Client: The target is an AlpA family phage regulatory protein from Pseudomonadota: MNSLPATDGGSPRVIFIEQLADLIGKTPATIRTFVSKAQYRHLIPPPFKMPHSRRLCWYEHEVFAWIEQSHRGQQ

The starting binder is an antibody Fv: VH: EVQLVESGGGLVQPGGSLRLSCAASGFTFKYYYMNWVRQAPGKGLEWVGQIRNKASSVTTHYAESVKGRFTISRDDSKNSLYLQMNSLKTEDTAVYYCARMKPLFSRDLYWGQGTTVTVSS VL: DIVMTQTPLSLSVTPGQPASISCKSSQSLVNIFGDNLLNWVLQKPGQSPQRLIYEASNRASGVPDRFSGSGSGTDFTLKISRVEAEDVGVYYCMQSYNHLTFGQGTKLEIK

The predicted pose of the binder on its target:
């Protein structure tokens, strides 16, 4: 991650709740529940919100890093 | 509609090489892990190897029986998966399937029709 | 490597009678959500394999109600409540926990 964080303009790609839900096999409603309740926050990668927006966001590379860490725990 | 179409099978001599292709359509290919699975004549299904996606550093894993001889690669811009098979043996004779997979659940598993590889003198 | 062990390796069943196939994995197939990443696949004579059951107990689209899956962790069962002639073929359990590993297969025949 040092001097070349991304090749497509210097910004990591952002995905939203519908894409995350598809990637981990849950519904958007389930993801909102996981975000809203502390006991379930470990079941999703941590979201962020952009300035002046309430829309839940994830960096694509952080989602896949989280999946890989969870997948490694399954081995 | 999801499609996975394998190609590149054929007859090859022991010690030879062959490259299989799998053309994908109808889904976001770059998000999926991709697998090769094979079935020798009259035998069961056998996993050959897996390639993960770019966000998972495109790591590869292989069955012990093919490690060092087979190489899996992908081209996300062409929605294509490849299997380079070198130093082929008669026991590599099989129908080869490509299969898509998501991590963490099994609901989206899908595989193609297969391509036949025959390794014979 | 996850080893998948099926029993029996062959079944001969009178039409209309039940059939049951066991699958055991060398390690738990439960993911962080509590889902069992175990699949049942049928390969009919002369055809490509087709999925019957995903996540241990969910029927794939178009699979008749006479097929049911159960079990968790390392022990799984496929049941056919009333075997029909069209059910002949080889049944595989398959884990999708880390990659794809198959049991040896169970050949089902009509007697």
């Amino acid at each position: 991650m040092n001097s070349l964080p991304a090749t497509d303009g210097g910004s990591p790609r952002v995905i939203f709740i519908e894409q995350l839900a598809d990637l981990i096999g849950k519904t958007p409603a389930t993801i909102r529940t996981f975000v809203s309740k502390a006991q379930y926050r470990h079941l999703i990668p941590p979201p962020f919100k952009m300035p002046h927006s309430r829309r839940l966001c994830w960096y694509e590379h952080e989602v896949f890093a989280w999946i890989e860490q969870s997948h490694r725990g399954q081995q | 509609e999801v499609q996975l179409v394998e190609s590149g099978g054929g007859l090859v001599q022991p010690g030879g090489s062959l490259r299989l292709s799998c053309a994908a359509s109808g889904f976001t290919f770059k998000y999926y892990y991709m697998n090769w699975v094979r079935q020798a004549p009259g035998k069961g299904l056998e996993w050959v190897g897996q390639i993960r996606n770019k966000a998972s550093s495109v790591t590869t894993h292989y069955a012990e029986s093919v490690k060092g001889r087979f190489t899996i690669s992908r081209d996300d811009s062409k929605n294509s998966l490849y299997l380079q098979m070198n130093s082929l043996k008669t026991e590599d004779t099989a129908v080869y399937y490509c299969a898509r997979m998501k991590p963490l659940f099994s609901r989206d598993l899908y595989w193609g029709q297969g391509t036949t590889v025959t390794v014979s003198s | 490597d996850i080893v998948m062990t099926q029993t029996p390796l062959s079944l001969s069943v009178t039409p209309g009678q039940p059939a049951s196939i066991s699958c055991k994995s060398s390690q738990s197939l439960v993911n962080i959500f509590g889902d069992n990443l175990l699949n049942w696949v049928l390969q009919k004579p002369g055809q490509s394999p087709q999925r019957l059951i995903y996540e241990a107990s969910n029927r794939a689209s178009g699979v008749p109600d006479r097929f049911s899956g159960s079990g968790s962790g390392t022990d799984f069962t496929l049941k056919i409540s009333r075997v029909e002639a069209e059910d002949v073929g080889v049944y595989y359990c398959m884990q999708s926990y880390n990659h794809l590993t198959f049991g040896q297969g169970t050949k089902l025949e009509i007697k």

Where do they meet?

Consultant: On a largely helical surface. All structures and binding changes here come from computation, not measurement. HC and LC mark the binder's heavy and light chains, each numbered sequentially. HC Y31 rests against target L23, E60 and F64, while the HC CDR3 loop meets target D22, I24, G25 and I67. LC F33 nestles among target I24, K26, F34 and L43.

Client: If the binder carried LC Y97->T, would its binding get stronger?

Consultant: No, predicted binding stays about the same. This CDR3 tyrosine lies against target Q74 and hydrogen-bonds to it, whereas threonine holds no lasting contact. Gains elsewhere may compensate: HC Y31 bonds to target R13, HC S56 meets target E68, and HC L104 meets target I24.

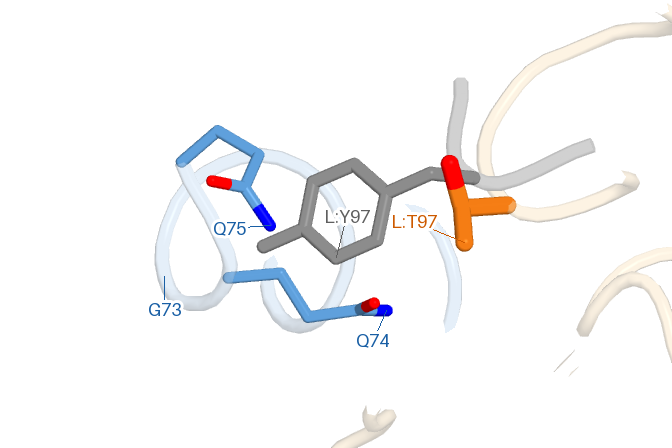
LC Y97->T near target G73, Q74 and Q75, with the old side chain gray, the new one orange and target residues blue. Dashes in these pictures mark polar contacts in a single prediction; the text goes by what most predictions agree on, which may be fewer bonds.

Client: Would LC L37->S hurt how the binder sticks?

Consultant: No, likely no real effect in the model. Neither side chain at this CDR1 position steadily engages the target, though LC F33 picks up target W66.

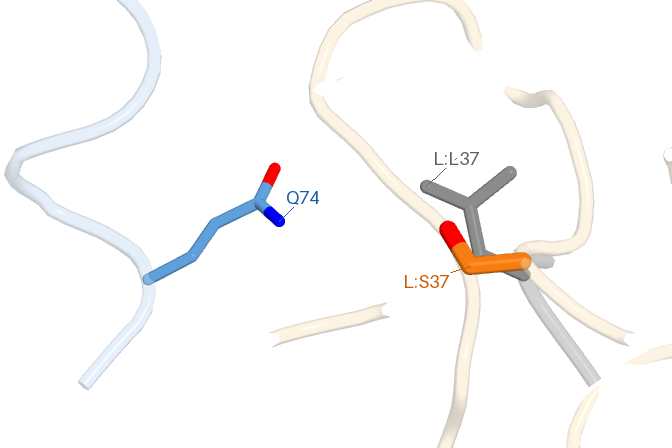
LC L37->S, shown with target Q74.

Client: Is the HC F105->L mutant better, worse or a tie?

Consultant: A predicted tie. Leucine covers target I24 and G25 from CDR3 as phenylalanine does, suggesting that the ring is dispensable here. HC K102 loses its packing against target D22, as does LC F33 against target F34.

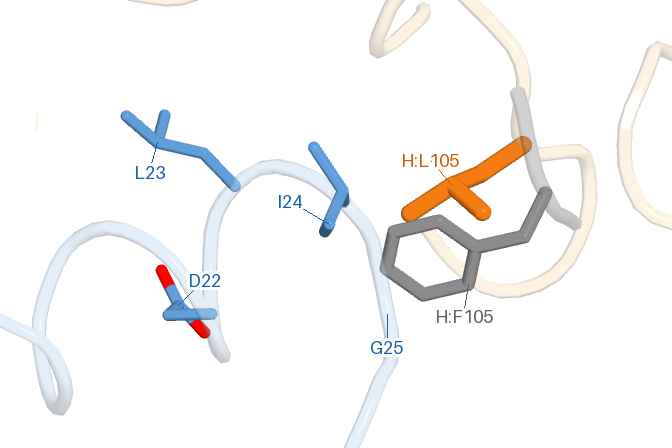
HC F105->L beside target D22, L23, I24 and G25.

Client: With HC Y33->N, would binding get stronger?

Consultant: No, it is expected to stay much the same. In this pose the CDR1 tyrosine only grazes target E68 and H71, so little seems lost when asparagine falls short of them.

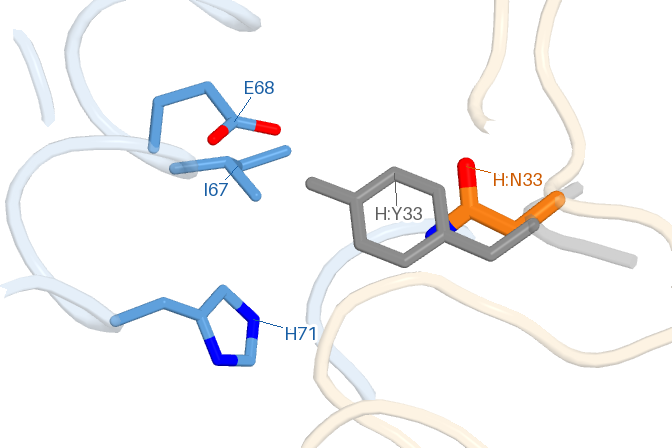
HC Y33->N with target I67, E68 and H71.

Client: Would HC Y33->L together with LC I32->T hurt?

Consultant: Yes, it's predicted to hurt. The original tyrosine skims target E68 and H71, and the isoleucine, in LC CDR1, leans on target W66. The mutant cannot be placed reliably, so its contacts are unknown, and neither substitution can take the blame alone.

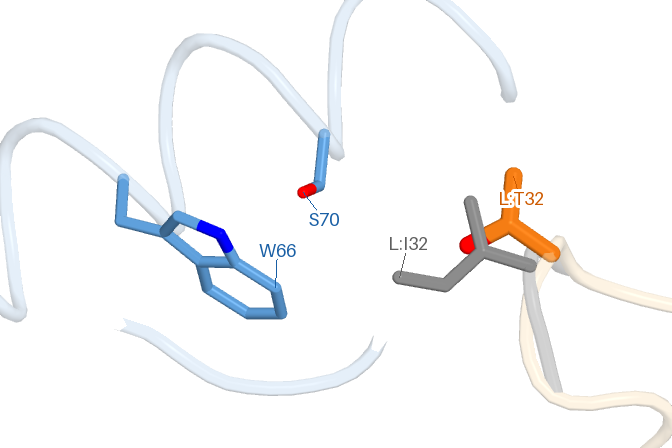
LC I32->T with target W66 and S70.

Client: How would you tag HC F105->W: better, worse or tie?

Consultant: A tie, as computed. Tryptophan keeps the contact with target I24 but gives up G25, so the larger ring appears to add nothing.

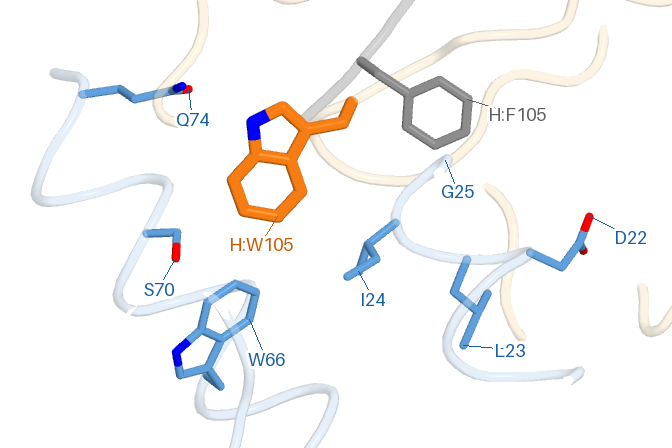
HC F105->W with target D22 through G25, W66, S70 and Q74.

Client: If the binder carried HC Y33->R and LC N31->K, would it bind more strongly?

Consultant: No, it is predicted to weaken instead. Both original CDR1 residues touch lightly, the tyrosine at target E68 and H71, the asparagine at target Q74. The pair adds positive charge, but without a trustworthy pose the contacts offer no explanation.

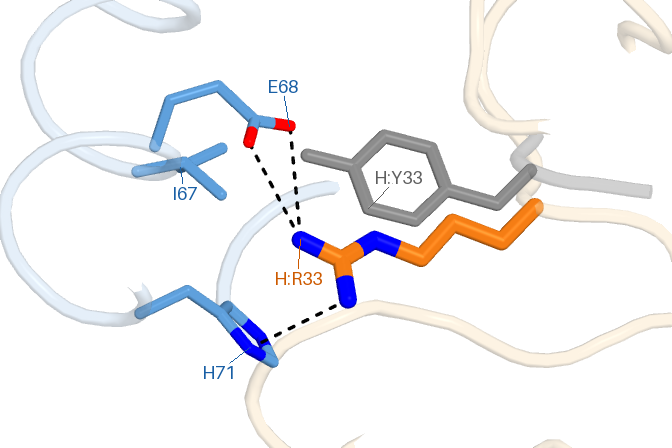
HC Y33->R with target I67, E68 and H71.

Client: Would HC R52->Y plus LC I32->Q hurt binding?

Consultant: Yes, the prediction is that it does. The CDR2 arginine brushes target H71 and Q75, and the isoleucine sits against target W66. Putting polar glutamine beside that ring could be costly, but the mutant's placement is uncertain and the two effects cannot be separated.

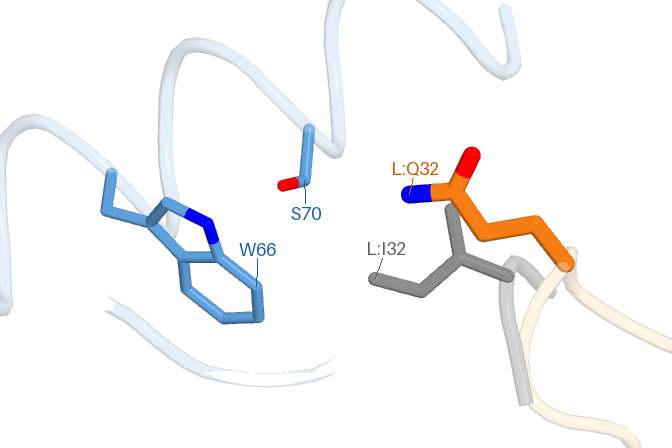
LC I32->Q with target W66 and S70.

Client: Better, worse or tie for LC D35->F?

Consultant: Worse, by prediction. This CDR1 aspartate forms a salt bridge with target K26, which uncharged phenylalanine cannot do. That loss is the likely cause, though no dependable pose emerges. The starting binder remains the best design so far.

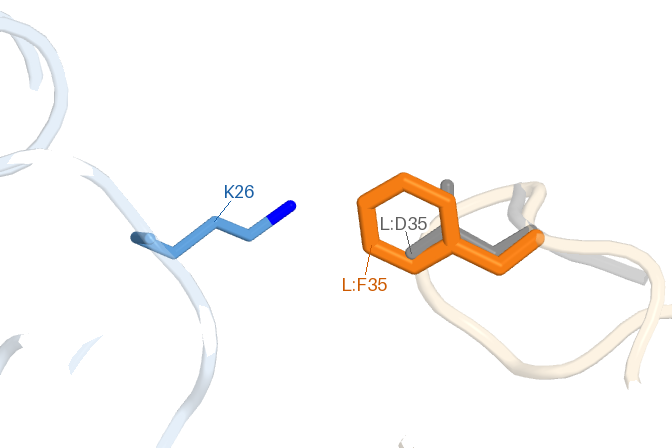
LC D35->F with target K26.

Client: Would HC K102->L make binding stronger?

Consultant: Yes, it is predicted to get far stronger. The CDR3 lysine lies against target D22, making a salt bridge and a hydrogen bond to its backbone. Leucine instead settles against target L23, F64 and I67, and covering that hydrophobic patch probably outweighs the lost charge pair.

The pose also shifts. HC Y32 reaches target F64, while HC A55 leaves it for target E68 and a backbone hydrogen bond with target R72. HC Y31 loses its bond to target E60, and HC K30 is no longer near the like charge of target R13. This becomes the best design so far.

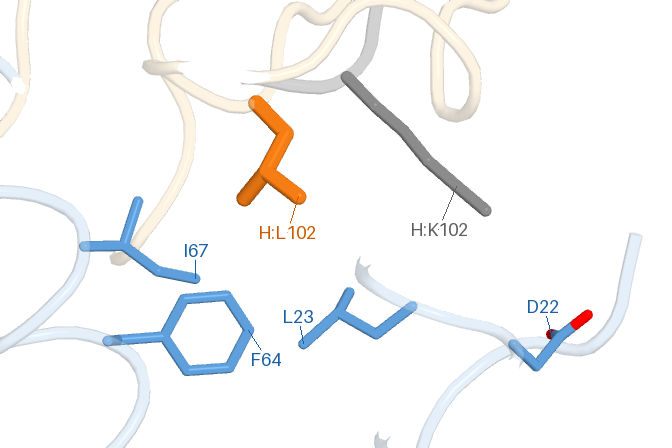
HC K102->L among target D22, L23, F64 and I67.

Client: On that design, would HC N53->T hurt?

Consultant: No, it's predicted to help, actually. Both asparagine and threonine hydrogen-bond to target E68 from CDR2, so the contacts don't explain the gain. The substitution is carried forward with HC L102.

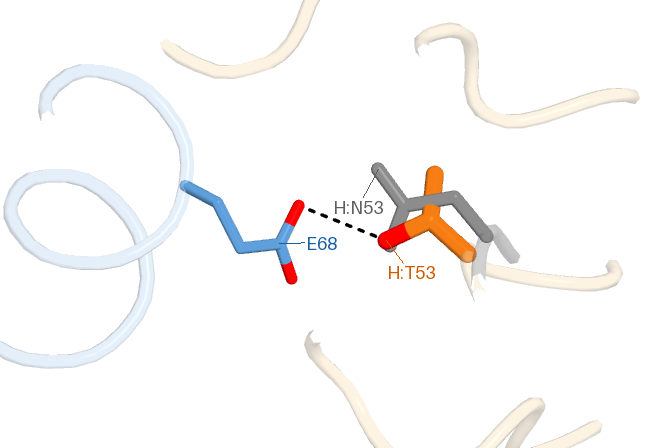
HC N53->T beside target E68.

Client: Which tag fits HC F105->V: better, worse or tie?

Consultant: Worse, in the model. Phenylalanine now touches target I24 and I67, while valine keeps only I24, and HC L102 loses target I67 too. LC F33 gains target I24, and a backbone hydrogen bond to target Q74 passes from LC I32 to LC Y97. The cost may lie in this wider rearrangement, and the substitution is dropped.

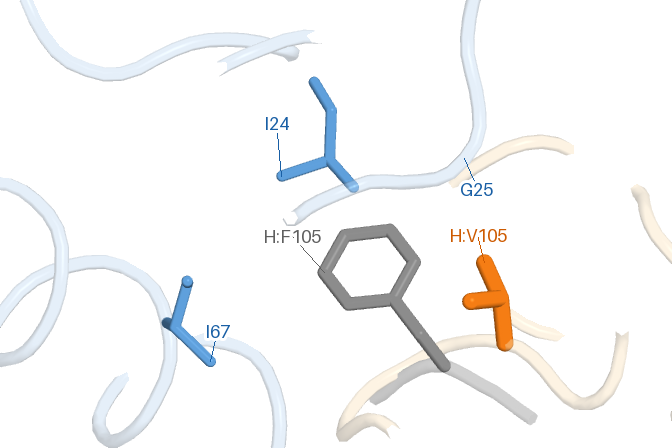
HC F105->V with target I24, G25 and I67.

Client: If the binder carried HC K30->S and HC F105->T, would binding strengthen?

Consultant: Yes, it is expected to get stronger. Neither lysine nor serine at the CDR1 position holds on to the target, and threonine keeps target I24 while trading I67 for G25. HC Y31 regains target L23 and its bond to E60 but leaves H61. HC A55 replaces HC Y32 against target F64, and HC T53 loses its bond to target E68. Neither substitution can be credited alone, and both join the best design so far.

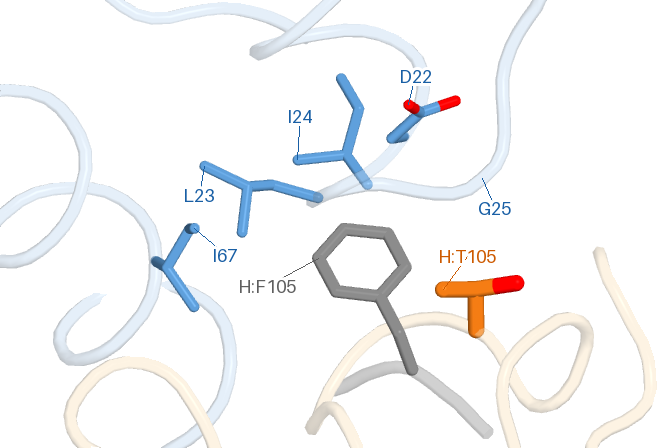
HC F105->T with target D22 through G25 and I67.

Client: Would HC V58->Y hurt how it sticks?

Consultant: No, the prediction shows no real effect. Neither residue at this CDR2 position makes a lasting contact, although HC L104 slips off target H71.

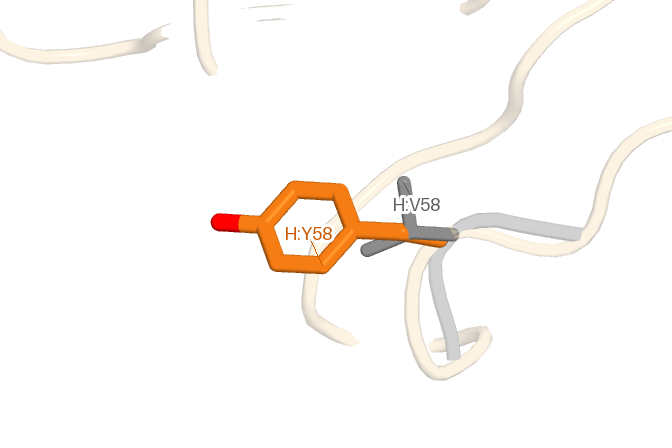
HC V58->Y, with no target residue close enough to draw.

Client: Tag the mutant with HC Y31->K and HC P103->Y: better, worse or tie?

Consultant: Far worse, as predicted. In CDR1, lysine keeps target L23 and forms a salt bridge with E60, but loses tyrosine's packing against E60 and F64. In CDR3, the new tyrosine keeps target H71 but lacks proline's contact with I67 and backbone hydrogen bond to Q74. HC L104 moves from target H71 to I24, HC R107 leaves target G25, and HC R52 pairs with target E68. New salt bridges apparently cannot replace the lost fit, though each substitution's share is unknown.

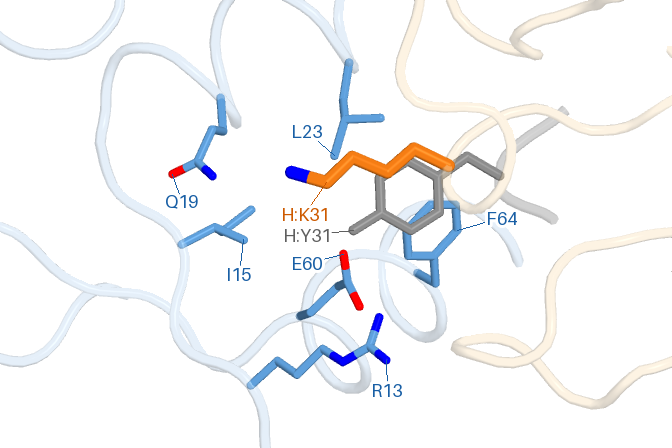
HC Y31->K with target R13, I15, Q19, L23, E60 and F64.

Client: Would binding get stronger with HC S57->T?

Consultant: No, modelled binding is about the same. Neither small polar side chain engages the target from this CDR2 position. HC L104 loses target H71 without evident cost.

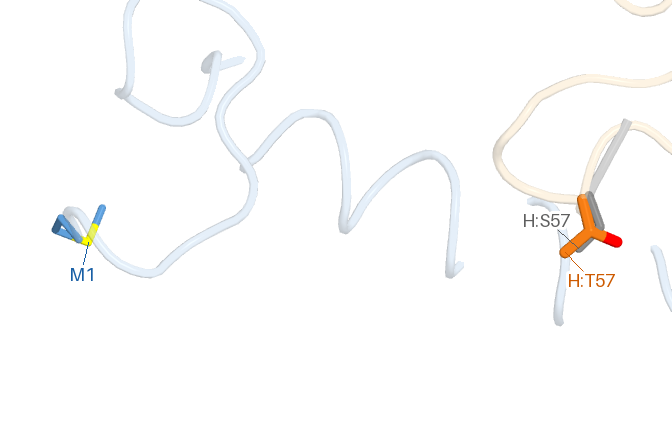
HC S57->T, shown with target M1.

Client: Would LC I32->L hurt?

Consultant: No, little change is expected. Isoleucine touches target W66 and S70, and leucine touches target L43 and W66. Both keep a hydrophobic side chain against the tryptophan, which may be enough.

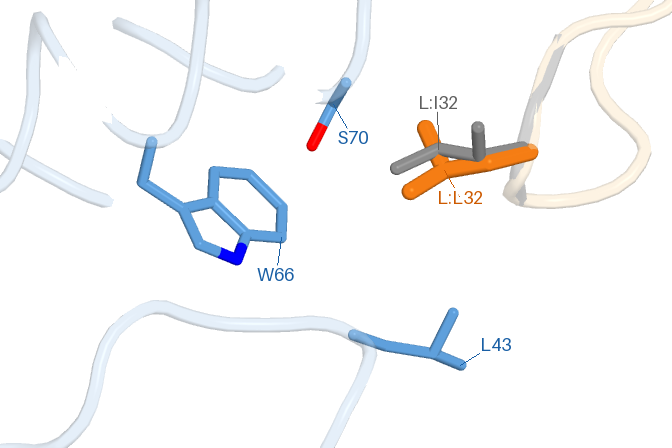
LC I32->L beside target L43, W66 and S70.

Client: And LC F33->M: better, worse or tie?

Consultant: Worse, by computation. The CDR1 phenylalanine fits among target I24, K26, F34, L43 and W66. Methionine keeps only I24 and K26, and LC I32 also loses target W66. A slim, flexible chain seems to fill this pocket less well than a broad ring.

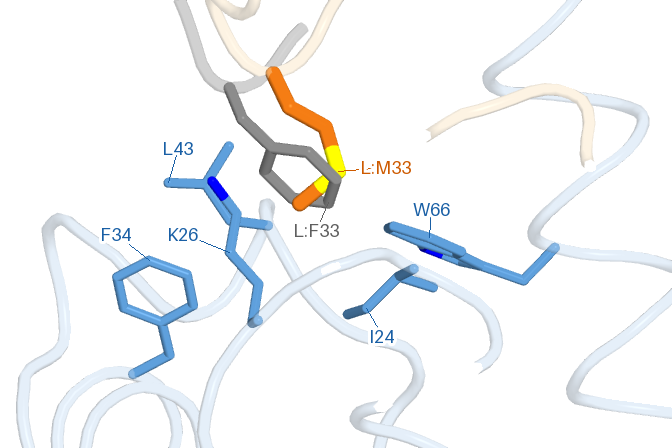
LC F33->M among target I24, K26, F34, L43 and W66.

Client: Which design is best overall?

Consultant: The one with HC K30->S, N53->T, K102->L and F105->T and an unchanged LC. It is predicted to bind far better than the start, with a confidently modelled interface. Its sequence is: VH: EVQLVESGGGLVQPGGSLRLSCAASGFTFSYYYMNWVRQAPGKGLEWVGQIRTKASSVTTHYAESVKGRFTISRDDSKNSLYLQMNSLKTEDTAVYYCARMLPLTSRDLYWGQGTTVTVSS VL: DIVMTQTPLSLSVTPGQPASISCKSSQSLVNIFGDNLLNWVLQKPGQSPQRLIYEASNRASGVPDRFSGSGSGTDFTLKISRVEAEDVGVYYCMQSYNHLTFGQGTKLEIK

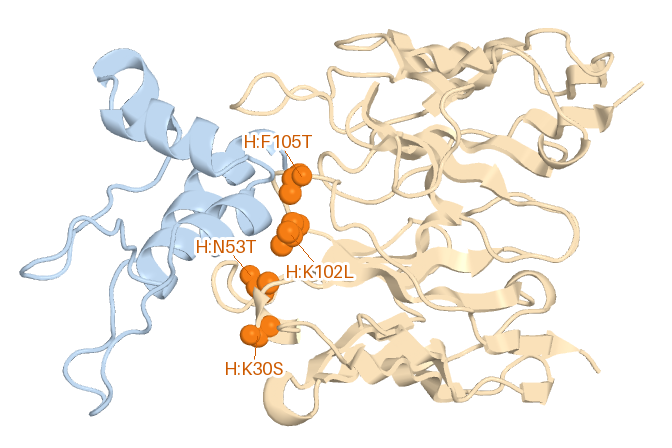
The whole final complex, with the target pale blue, the binder pale orange and side chains that differ from the start as orange spheres.

Client: So what does this target want from a binder?

Consultant: The predictions favor hydrophobic contact bordered by polar partners. That means leucine rather than lysine at HC 102, by target L23, an aromatic ring at LC 33, and isoleucine or leucine at LC 32, against target W66. HC Y31 covers target L23, E60 and F64, while HC P103 and L104 cover target I67 and H71.

Around these, LC D35 pairs with target K26, HC R107 pairs with target D22, and HC Y33 and S56 hydrogen-bond to target E68. Threonine is favored over asparagine at HC 53. HC 105 follows no simple size rule: leucine and tryptophan tie in the starting pose, valine loses later, and threonine improves as part of a pair.

The predictions argue against removing the acid at LC 35 or the ring at LC 33, or replacing HC Y31 and P103 together. Polar residues at LC 32 are suspect, though seen only in double mutants, and single substitutions at LC 37, HC 57 and HC 58, which lack steady contacts, offer little.